# Substitutions in a minibinder against shikimate kinase

An exposed leucine, flanked by acidic residues, is the most distinctive feature of this site on shikimate kinase from Bacillota. Nearby, another helix presents threonine, valine, methionine and lysine side chains to a 71-residue minibinder.

Target sequence: MKNNISLIGMPGAGKSTIGVMLAKRIGRPFIDTDLIIQENQGMLLEEIIEKVGTENFLNIEQDTIMKINTENHIIATGGSVVYRQAAMEKLLSVGDVMYLKLDYEEIESRLGDIKQRGVVIEGNKTLKDLYDERTVLYEKYANIIIDCSGKTPEAIMDEICEKLK

Starting binder: MTNDEAIDLFAERYGDRLASRKMARIALDIFDDLPDITDEDALDLFRFAPFPNLTEDDLEDIVAFVREQKQ

Predicted starting complex, target first:
Amino acid sequence: MKNNISLIGMPGAGKSTIGVMLAKRIGRPFIDTDLIIQENQGMLLEEIIEKVGTENFLNIEQDTIMKINTENHIIATGGSVVYRQAAMEKLLSVGDVMYLKLDYEEIESRLGDIKQRGVVIEGNKTLKDLYDERTVLYEKYANIIIDCSGKTPEAIMDEICEKLK
Amino acid sequence: MTNDEAIDLFAERYGDRLASRKMARIALDIFDDLPDITDEDALDLFRFAPFPNLTEDDLEDIVAFVREQKQ
Repeated sequence: MKNNISLIGMPGAGKSTIGVMLAKRIGRPFIDTDLIIQENQGMLLEEIIEKVGTENFLNIEQDTIMKINTENHIIATGGSVVYRQAAMEKLLSVGDVMYLKLDYEEIESRLGDIKQRGVVIEGNKTLKDLYDERTVLYEKYANIIIDCSGKTPEAIMDEICEKLK
Repeated sequence: MTNDEAIDLFAERYGDRLASRKMARIALDIFDDLPDITDEDALDLFRFAPFPNLTEDDLEDIVAFVREQKQ
């Protein structure tokens, strides 16, 4: 066991903020797979998706995850990682997979301004459609679930540390 | 200013040094999630973030930039 802790959850769930705070709290290094993808591809995620499409992006994401060889790291993942079973099995094989769960209303509140700009989420899907679809997968794969709704980051951090004892 | 507008300005200002809008998003999210955080505590968290190739001065500039955009 390589004792990594991988964070999964919706965009806006705080994976990077909580991830960085956790890394500081327990003295472990932090990586973000979205940044690794961007560095490897030489472009922003949105540019990658526009260029190659969603399915090929998910393949790139899977390939990036399959190459992870870290130990004792906090690993923040993209919200779409759960669409590839092999990627999720890899993350489970190298450590804990922790779902940072938020109620839809709180996700919507955190992402609300993006919709005012006319941003379309994956074709004709709504944010609610995306949330409903992905929550099933997050709960399927996570071996630790943290209910973050209505909690401060500090309260969330305390709960995480209790669960990791 | 919205976070997406701030991210665009961030990317324009810090372009290749940050390499991604994701890093700008992380910085903005920390201040949104921790609105009472001091600049010193924010800098301390940023040292644990995945911001490769940034100096301490760069991190201070990022904190100042985010503070300006959030007012």

Structures and outcomes alike come from computed models of the interface, not from measurement.

At the start, binder K22 and P50 touch that leucine, target L35. Binder helix 2 runs past target S16 and T17, while helix 3 covers target V20, M21, A23 and K24. Each trial modifies the incumbent, the best design so far, and is compared with it. Kinase residues are marked "target"; all others belong to the binder.

## Trial 1: D4L+I26Y

D4L+I26Y ranks about level with the incumbent and is not kept. In helix 1, L4 reaches target Q116, where D4 has no stable partner. In helix 2, residue 26 leaves target S16 for target L35. The binder shifts, and K22 trades its salt bridges with target D32 and D34 for one with target E39, so gains and losses may cancel.

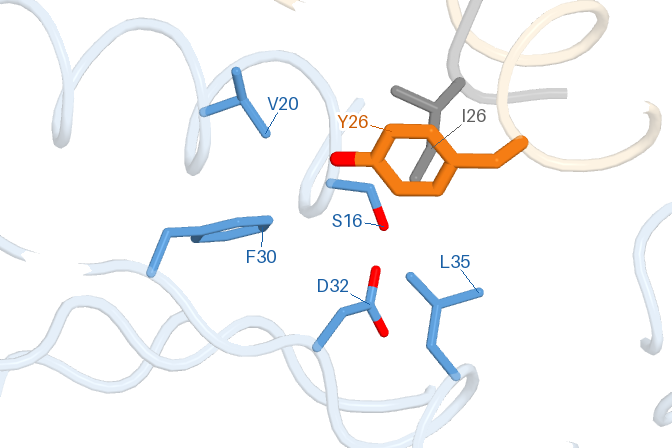
I26Y is shown with the old side chain in gray, the new one in orange, and target S16, V20, F30, D32 and L35 in blue. Throughout, dashed lines are the polar contacts of just the one model drawn; the description keeps to bonds found in a majority of the models.

## Trial 2: P50V

P50V is predicted to bind more weakly and is dropped. The proline, in the loop after helix 3, rests against target F30 and L35. The variant cannot be placed reliably, so its contacts are unknown. A β-branched residue may suit the shape of this loop poorly.

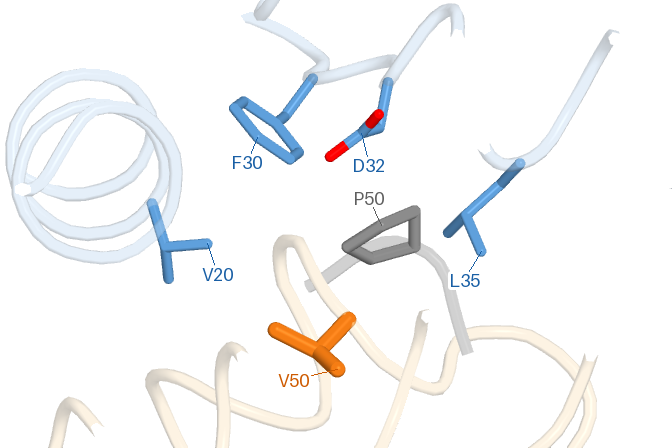
P50V is overlaid on the earlier pose, beside target V20, F30, D32 and L35.

## Trial 3: S20F

S20F leaves the ranking essentially unchanged, and serine stays. Neither side chain at this helix 2 position engages the target consistently, so the ring has no evident partner. Elsewhere, L18 gains contact with target Q38, and F51 replaces P50 against target L35.

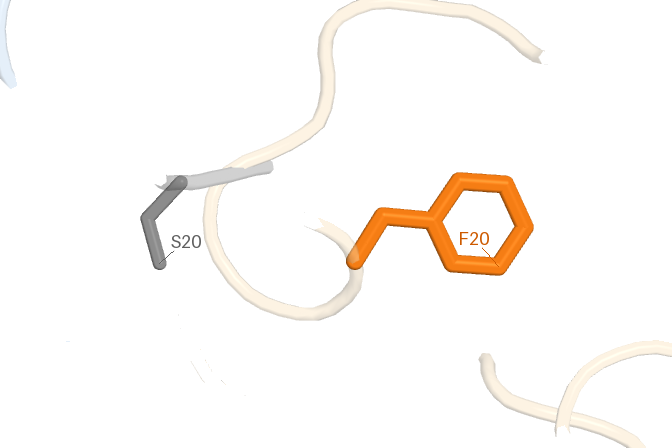
S20F is shown with the old binder overlaid on the new pose and no target residue near enough to draw.

## Trial 4: R21Q+K22D+F48M

R21Q+K22D+F48M ranks worse and is discarded. In the incumbent, R21 lies against target L44, K22 forms salt bridges with target D32 and D34, and F48 in helix 3 covers target A23 and K24. The variant's placement is uncertain. An aspartate facing the target's aspartates plausibly causes repulsion, but that effect is not separated from the other substitutions.

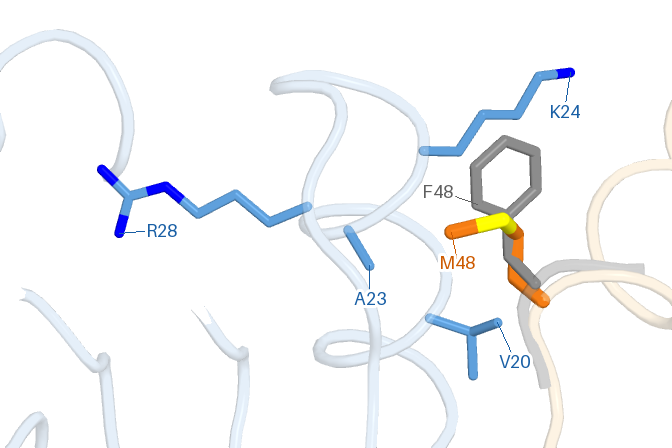
F48M is shown with target V20, A23, K24 and R28.

## Trial 5: F48L

With F48L alone, the design is predicted to bind more weakly, and the incumbent stands. Leucine touches target A23 and K24 as phenylalanine does. D41 gains a salt bridge to target K24, and D33 replaces L34 against target P153. These contacts do not explain the decline, although a flat ring may fit this helix end better than a branched chain.

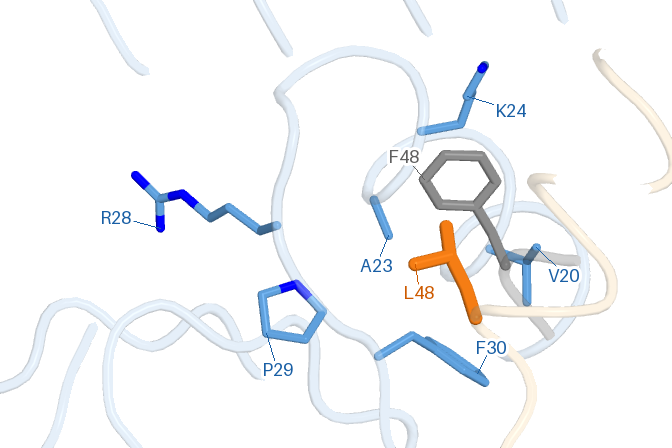
F48L is shown among target V20, A23, K24, R28, P29 and F30.

## Trial 6: I30Q+P50F

I30Q+P50F ranks far worse and is not kept. I30, in helix 2, normally meets target T17, and P50 meets target F30 and L35. No dependable arrangement emerges for the variant. A longer, polar side chain against the threonine, a bulky ring in the loop, or both could be responsible.

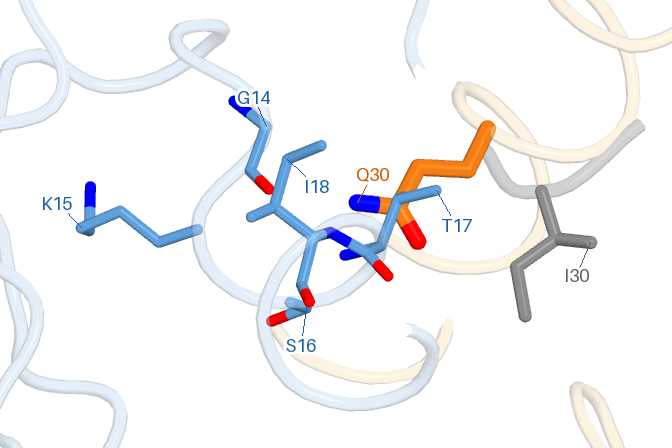
I30Q is overlaid on the earlier pose, near target G14, K15, S16, T17 and I18.

## Trial 7: E5W+L45W

E5W+L45W is predicted to bind far more weakly and is set aside. E5 in helix 1 has no lasting target contact, whereas L45 in helix 3 sits among target V20, M21 and K24. The variant has no trustworthy pose. Crowding of that patch by tryptophan is a reasonable inference, though E5W may contribute.

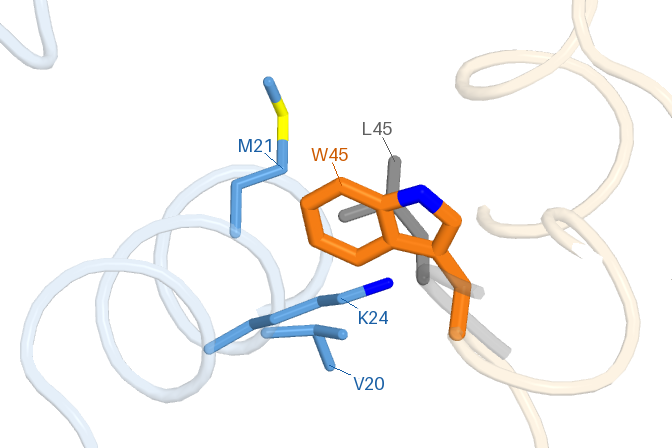
L45W is shown with target V20, M21 and K24.

## Trial 8: I30H+L34I+P50M

The combination I30H+L34I+P50M ranks far worse, leaving the incumbent in place. It alters I30 against target T17, loop residue L34 against target M21 and P153, and P50 against target F30 and L35. Nonpolar packing may be disturbed across the site, but the new contacts are unresolved and no single substitution can be blamed.

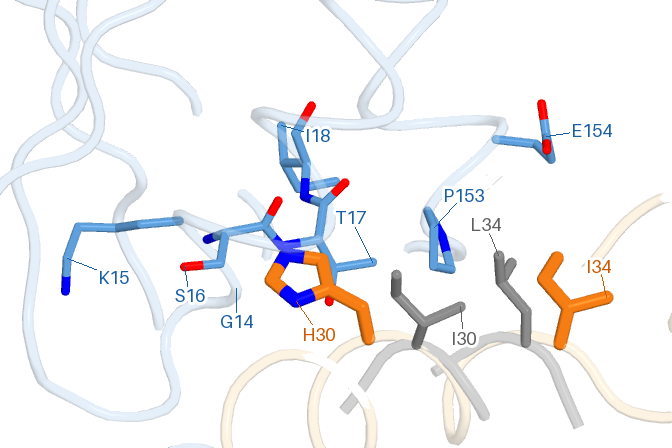
L34I and I30H are overlaid on the earlier pose, with target G14, K15, S16, T17, I18, P153 and E154.

## Trial 9: E5R+K22R

E5R+K22R makes no appreciable difference to the ranking and is not adopted. R22 reproduces the lysine's salt bridges with target D32 and D34 and its contact with target L35, while residue 5 stays out of the interface. Either positive side chain appears to suit this acidic patch.

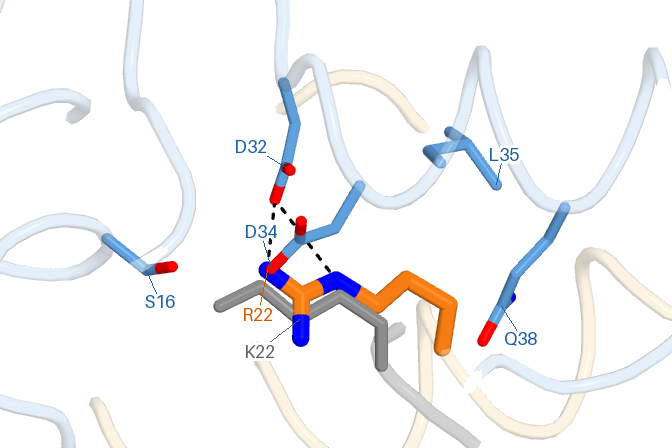
K22R is shown with target S16, D32, D34, L35 and Q38.

## Trial 10: I30L+L45Y

I30L+L45Y is predicted to bind more weakly and is dropped. The original contacts, I30 with target T17 and L45 with target V20, M21 and K24, cannot be followed in the poorly defined variant complex. As with tryptophan, an aromatic residue 45 may be too large, but both trials carry another substitution.

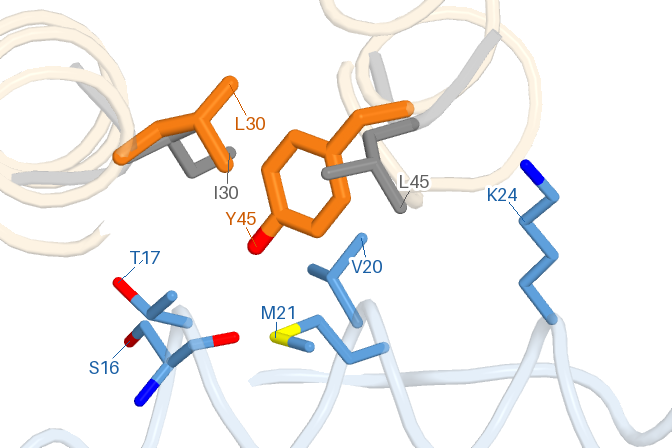
L45Y and I30L are overlaid on the earlier pose, beside target S16, T17, V20, M21 and K24.

## Trial 11: D33L+F48H

D33L+F48H ranks far better and becomes the incumbent. H48 preserves the packing against target A23 and K24, extends it to target G27, and hydrogen-bonds to the backbone of target A23 and R28. Helix ends often expose unpaired backbone groups, which a polar ring can satisfy and phenylalanine cannot. In helix 2, L33 gives up the aspartate's hydrogen bond to target T17 and only grazes target T17 and P153.

Elsewhere, L18 settles against target Q38, E39 and L44, while K22 loses target D34 and L35, and P50 loses target F30. The histidine's hydrogen bonds are an attractive explanation, but neither substitution is tested alone.

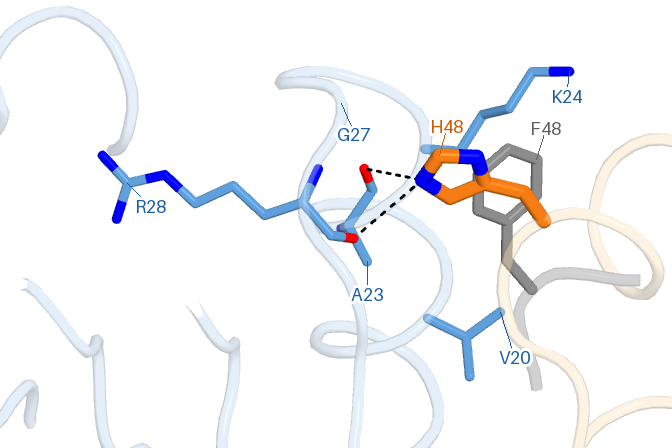
F48H is shown with target V20, A23, K24, G27 and R28.

## Trial 12: D29Y+P52T

D29Y+P52T is predicted to bind far more weakly than the new incumbent and is discarded. D29 in helix 2 touches and hydrogen-bonds to target T17, and loop residue P52 leans on target L35. The variant's position is unresolved. Losing either the short hydrogen-bond acceptor or the rigid nonpolar ring could account for the drop.

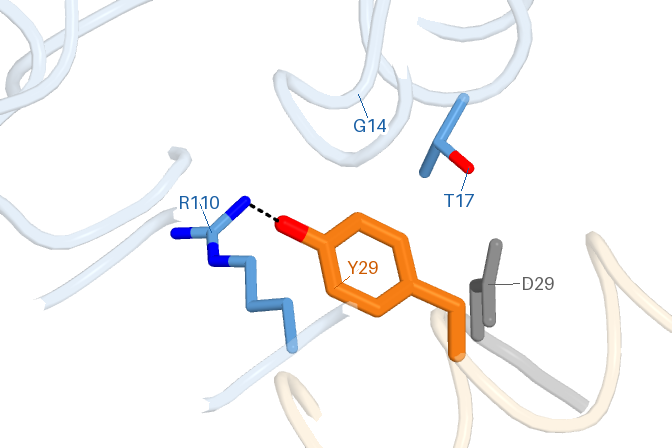
D29Y is shown near target G14, T17 and R110.

## Trial 13: D4E+L45M

The ranking holds about steady with D4E+L45M, so neither is carried forward. E4 rests against target R117, where D4 only brushes target Q116 and R117. M45 retains the contacts with target V20, M21 and K24, suggesting that a flexible nonpolar chain can stand in for leucine. F46 gains contact with target V20, and L34 loses target P153.

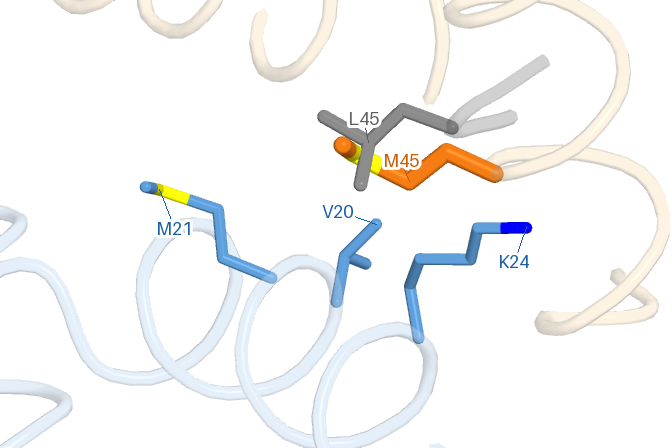
L45M is shown against target V20, M21 and K24.

## Trial 14: S20A

S20A is predicted to bind more tightly and is kept. Neither serine nor alanine makes a persistent target contact here, so the interface contacts do not explain the gain. Alanine favors helices more than serine does and may steady helix 2, without the bulk of the phenylalanine that gives no benefit in trial 3.

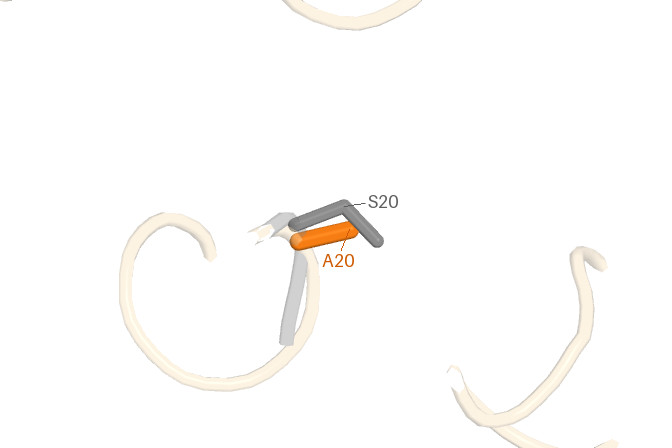
S20A is shown with no target residue within drawing range.

## Trial 15: I30V+D41Q+P50G

I30V+D41Q+P50G ranks better, and all three substitutions enter the incumbent. The shorter V30 only skims target T17, against which isoleucine sits more fully. Residue 41 in helix 3 and residue 50 have no stable target contact before or after, and A49 loses target F30.

No new contact accounts for the improvement. Reduced crowding, removal of a charge or a freer loop might each help. P50 has already left the interface by this point, so the setting differs from that of its earlier substitutions.

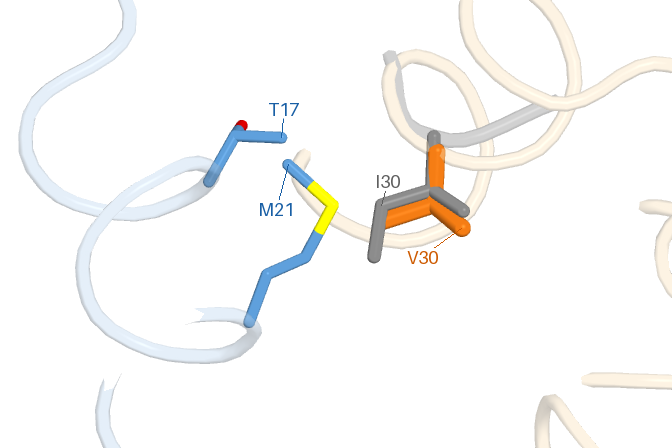
I30V is shown beside target T17 and M21.

## Trial 16: A19S+I26Y

A19S+I26Y ranks far worse and is dropped. In helix 2 of the incumbent, A19 touches target L35 and hydrogen-bonds through its backbone to target E39, while I26 fits against target S16, T17 and V20. The variant cannot be positioned with confidence. Y26 also accompanies a shifted pose in trial 1, although without penalty, so the ring may fit poorly in the isoleucine's place. A19S may also matter.

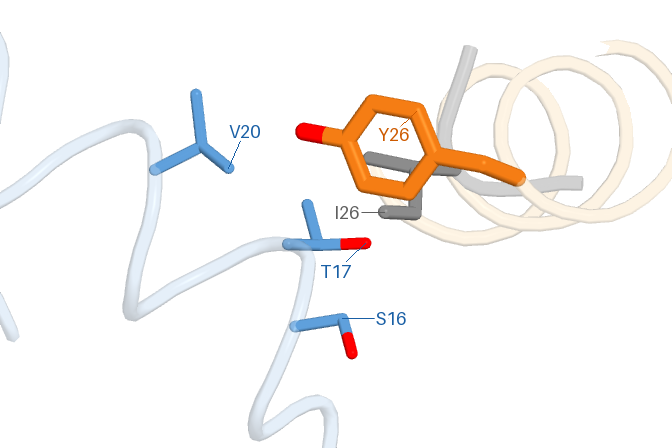
I26Y is shown with target S16, T17 and V20.

## Trial 17: A19K+D29G

With A19K+D29G, the design is predicted to bind far more weakly, and the incumbent stands. K19 lacks the alanine's contact with target L35 and its backbone hydrogen bond to target E39. G29 loses the hydrogen bond to target T17 and scarcely reaches it. L18 also parts from target E39, and P52 from target L35. Lysine may be too long for the close approach, and glycine may loosen the helix.

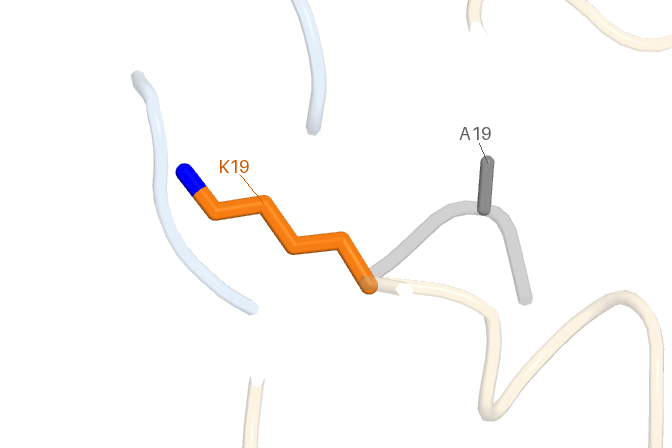
A19K is shown with the old binder overlaid on the new pose and no target residue close enough to draw.

## Trial 18: L18M

L18M ranks far worse and is not kept. The leucine, early in helix 2, nestles among target Q38, E39, G42 and L44, whereas the methionine variant has no reliable placement. Because both side chains are nonpolar, this patch probably depends on leucine's branched shape as well as its hydrophobicity.

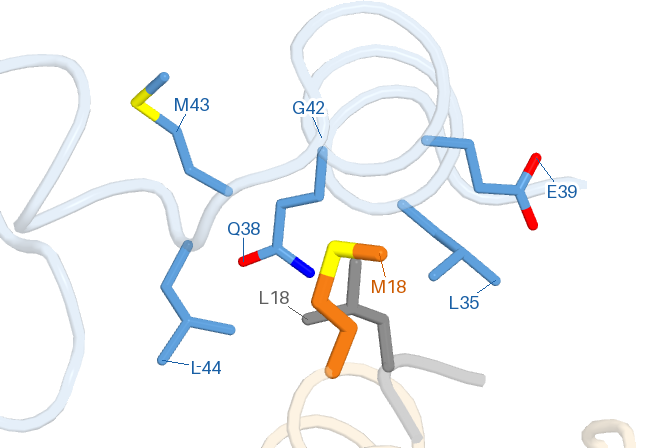
L18M is shown among target L35, Q38, E39, G42, M43 and L44.

## Trial 19: L33I

L33I is predicted to bind far more weakly, so leucine stays. Both isomers contact target P153, but A19 loses its backbone hydrogen bond to target E39, I26 loses target V20, and L34 loses target P153. Branching closer to the backbone may alter how the whole of helix 2 is seated.

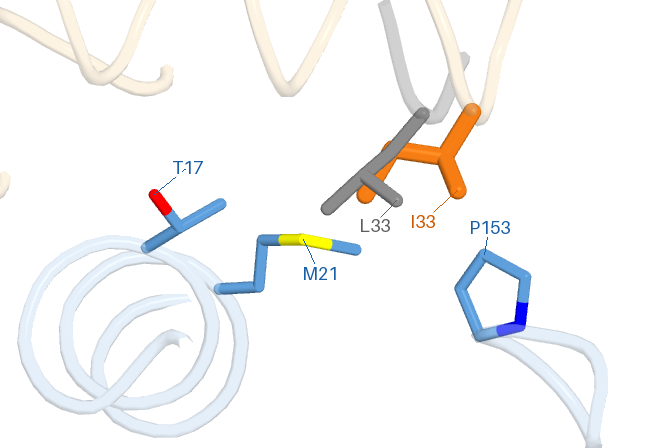
L33I is shown with target T17, M21 and P153.

## The final design

The best design overall is that of trial 15, carrying S20A+I30V+D33L+D41Q+F48H+P50G. It ranks far better than the start, and its interface is predicted with confidence.

Final binder: MTNDEAIDLFAERYGDRLAARKMARIALDVFDLLPDITDEQALDLFRHAGFPNLTEDDLEDIVAFVREQKQ

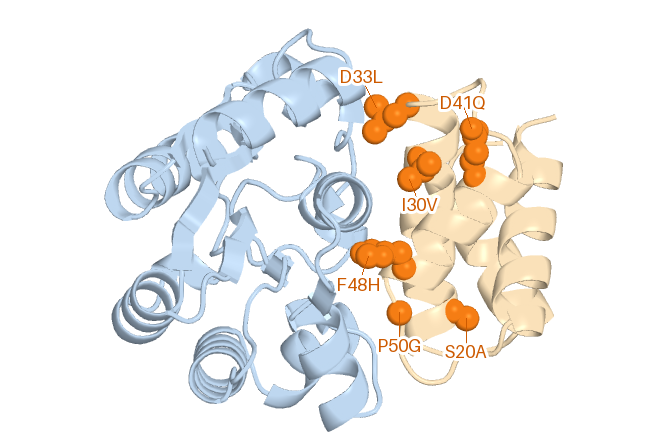
The final complex is shown with the target in pale blue, the binder in pale orange, and side chains that differ from the start as orange spheres.

## What the target wants from a binder

Along helix 2, the predictions favor closely fitted nonpolar side chains: L18 against target Q38, E39, G42 and L44, a small A19 beside target L35, I26 over target S16, T17 and V20, and L33 at target P153. Single substitutions support the two leucines most directly. The favored designs also retain a positive residue 22 facing target D32 and a hydrogen bond from D29 to target T17.

Beyond that helix, they favor leucine or methionine at position 45 against target V20, M21 and K24, and histidine at position 48, where it reaches the backbone of target A23 and R28. L34 covers target M21 and P153, and F51 and P52 meet target L35. Alanine is favored at position 20 despite making no steady contact, while V30, Q41 and G50 are supported only as a group.

The predictions disfavor methionine at position 18, isoleucine at 33, leucine at 48 and valine at 50. With less certainty, because the substitutions come in combination, they also argue against a negative charge at 22, large aromatics at 26 or 45, and replacement of A19 or D29. At this site, even a conservative change of side-chain shape can carry a large predicted cost.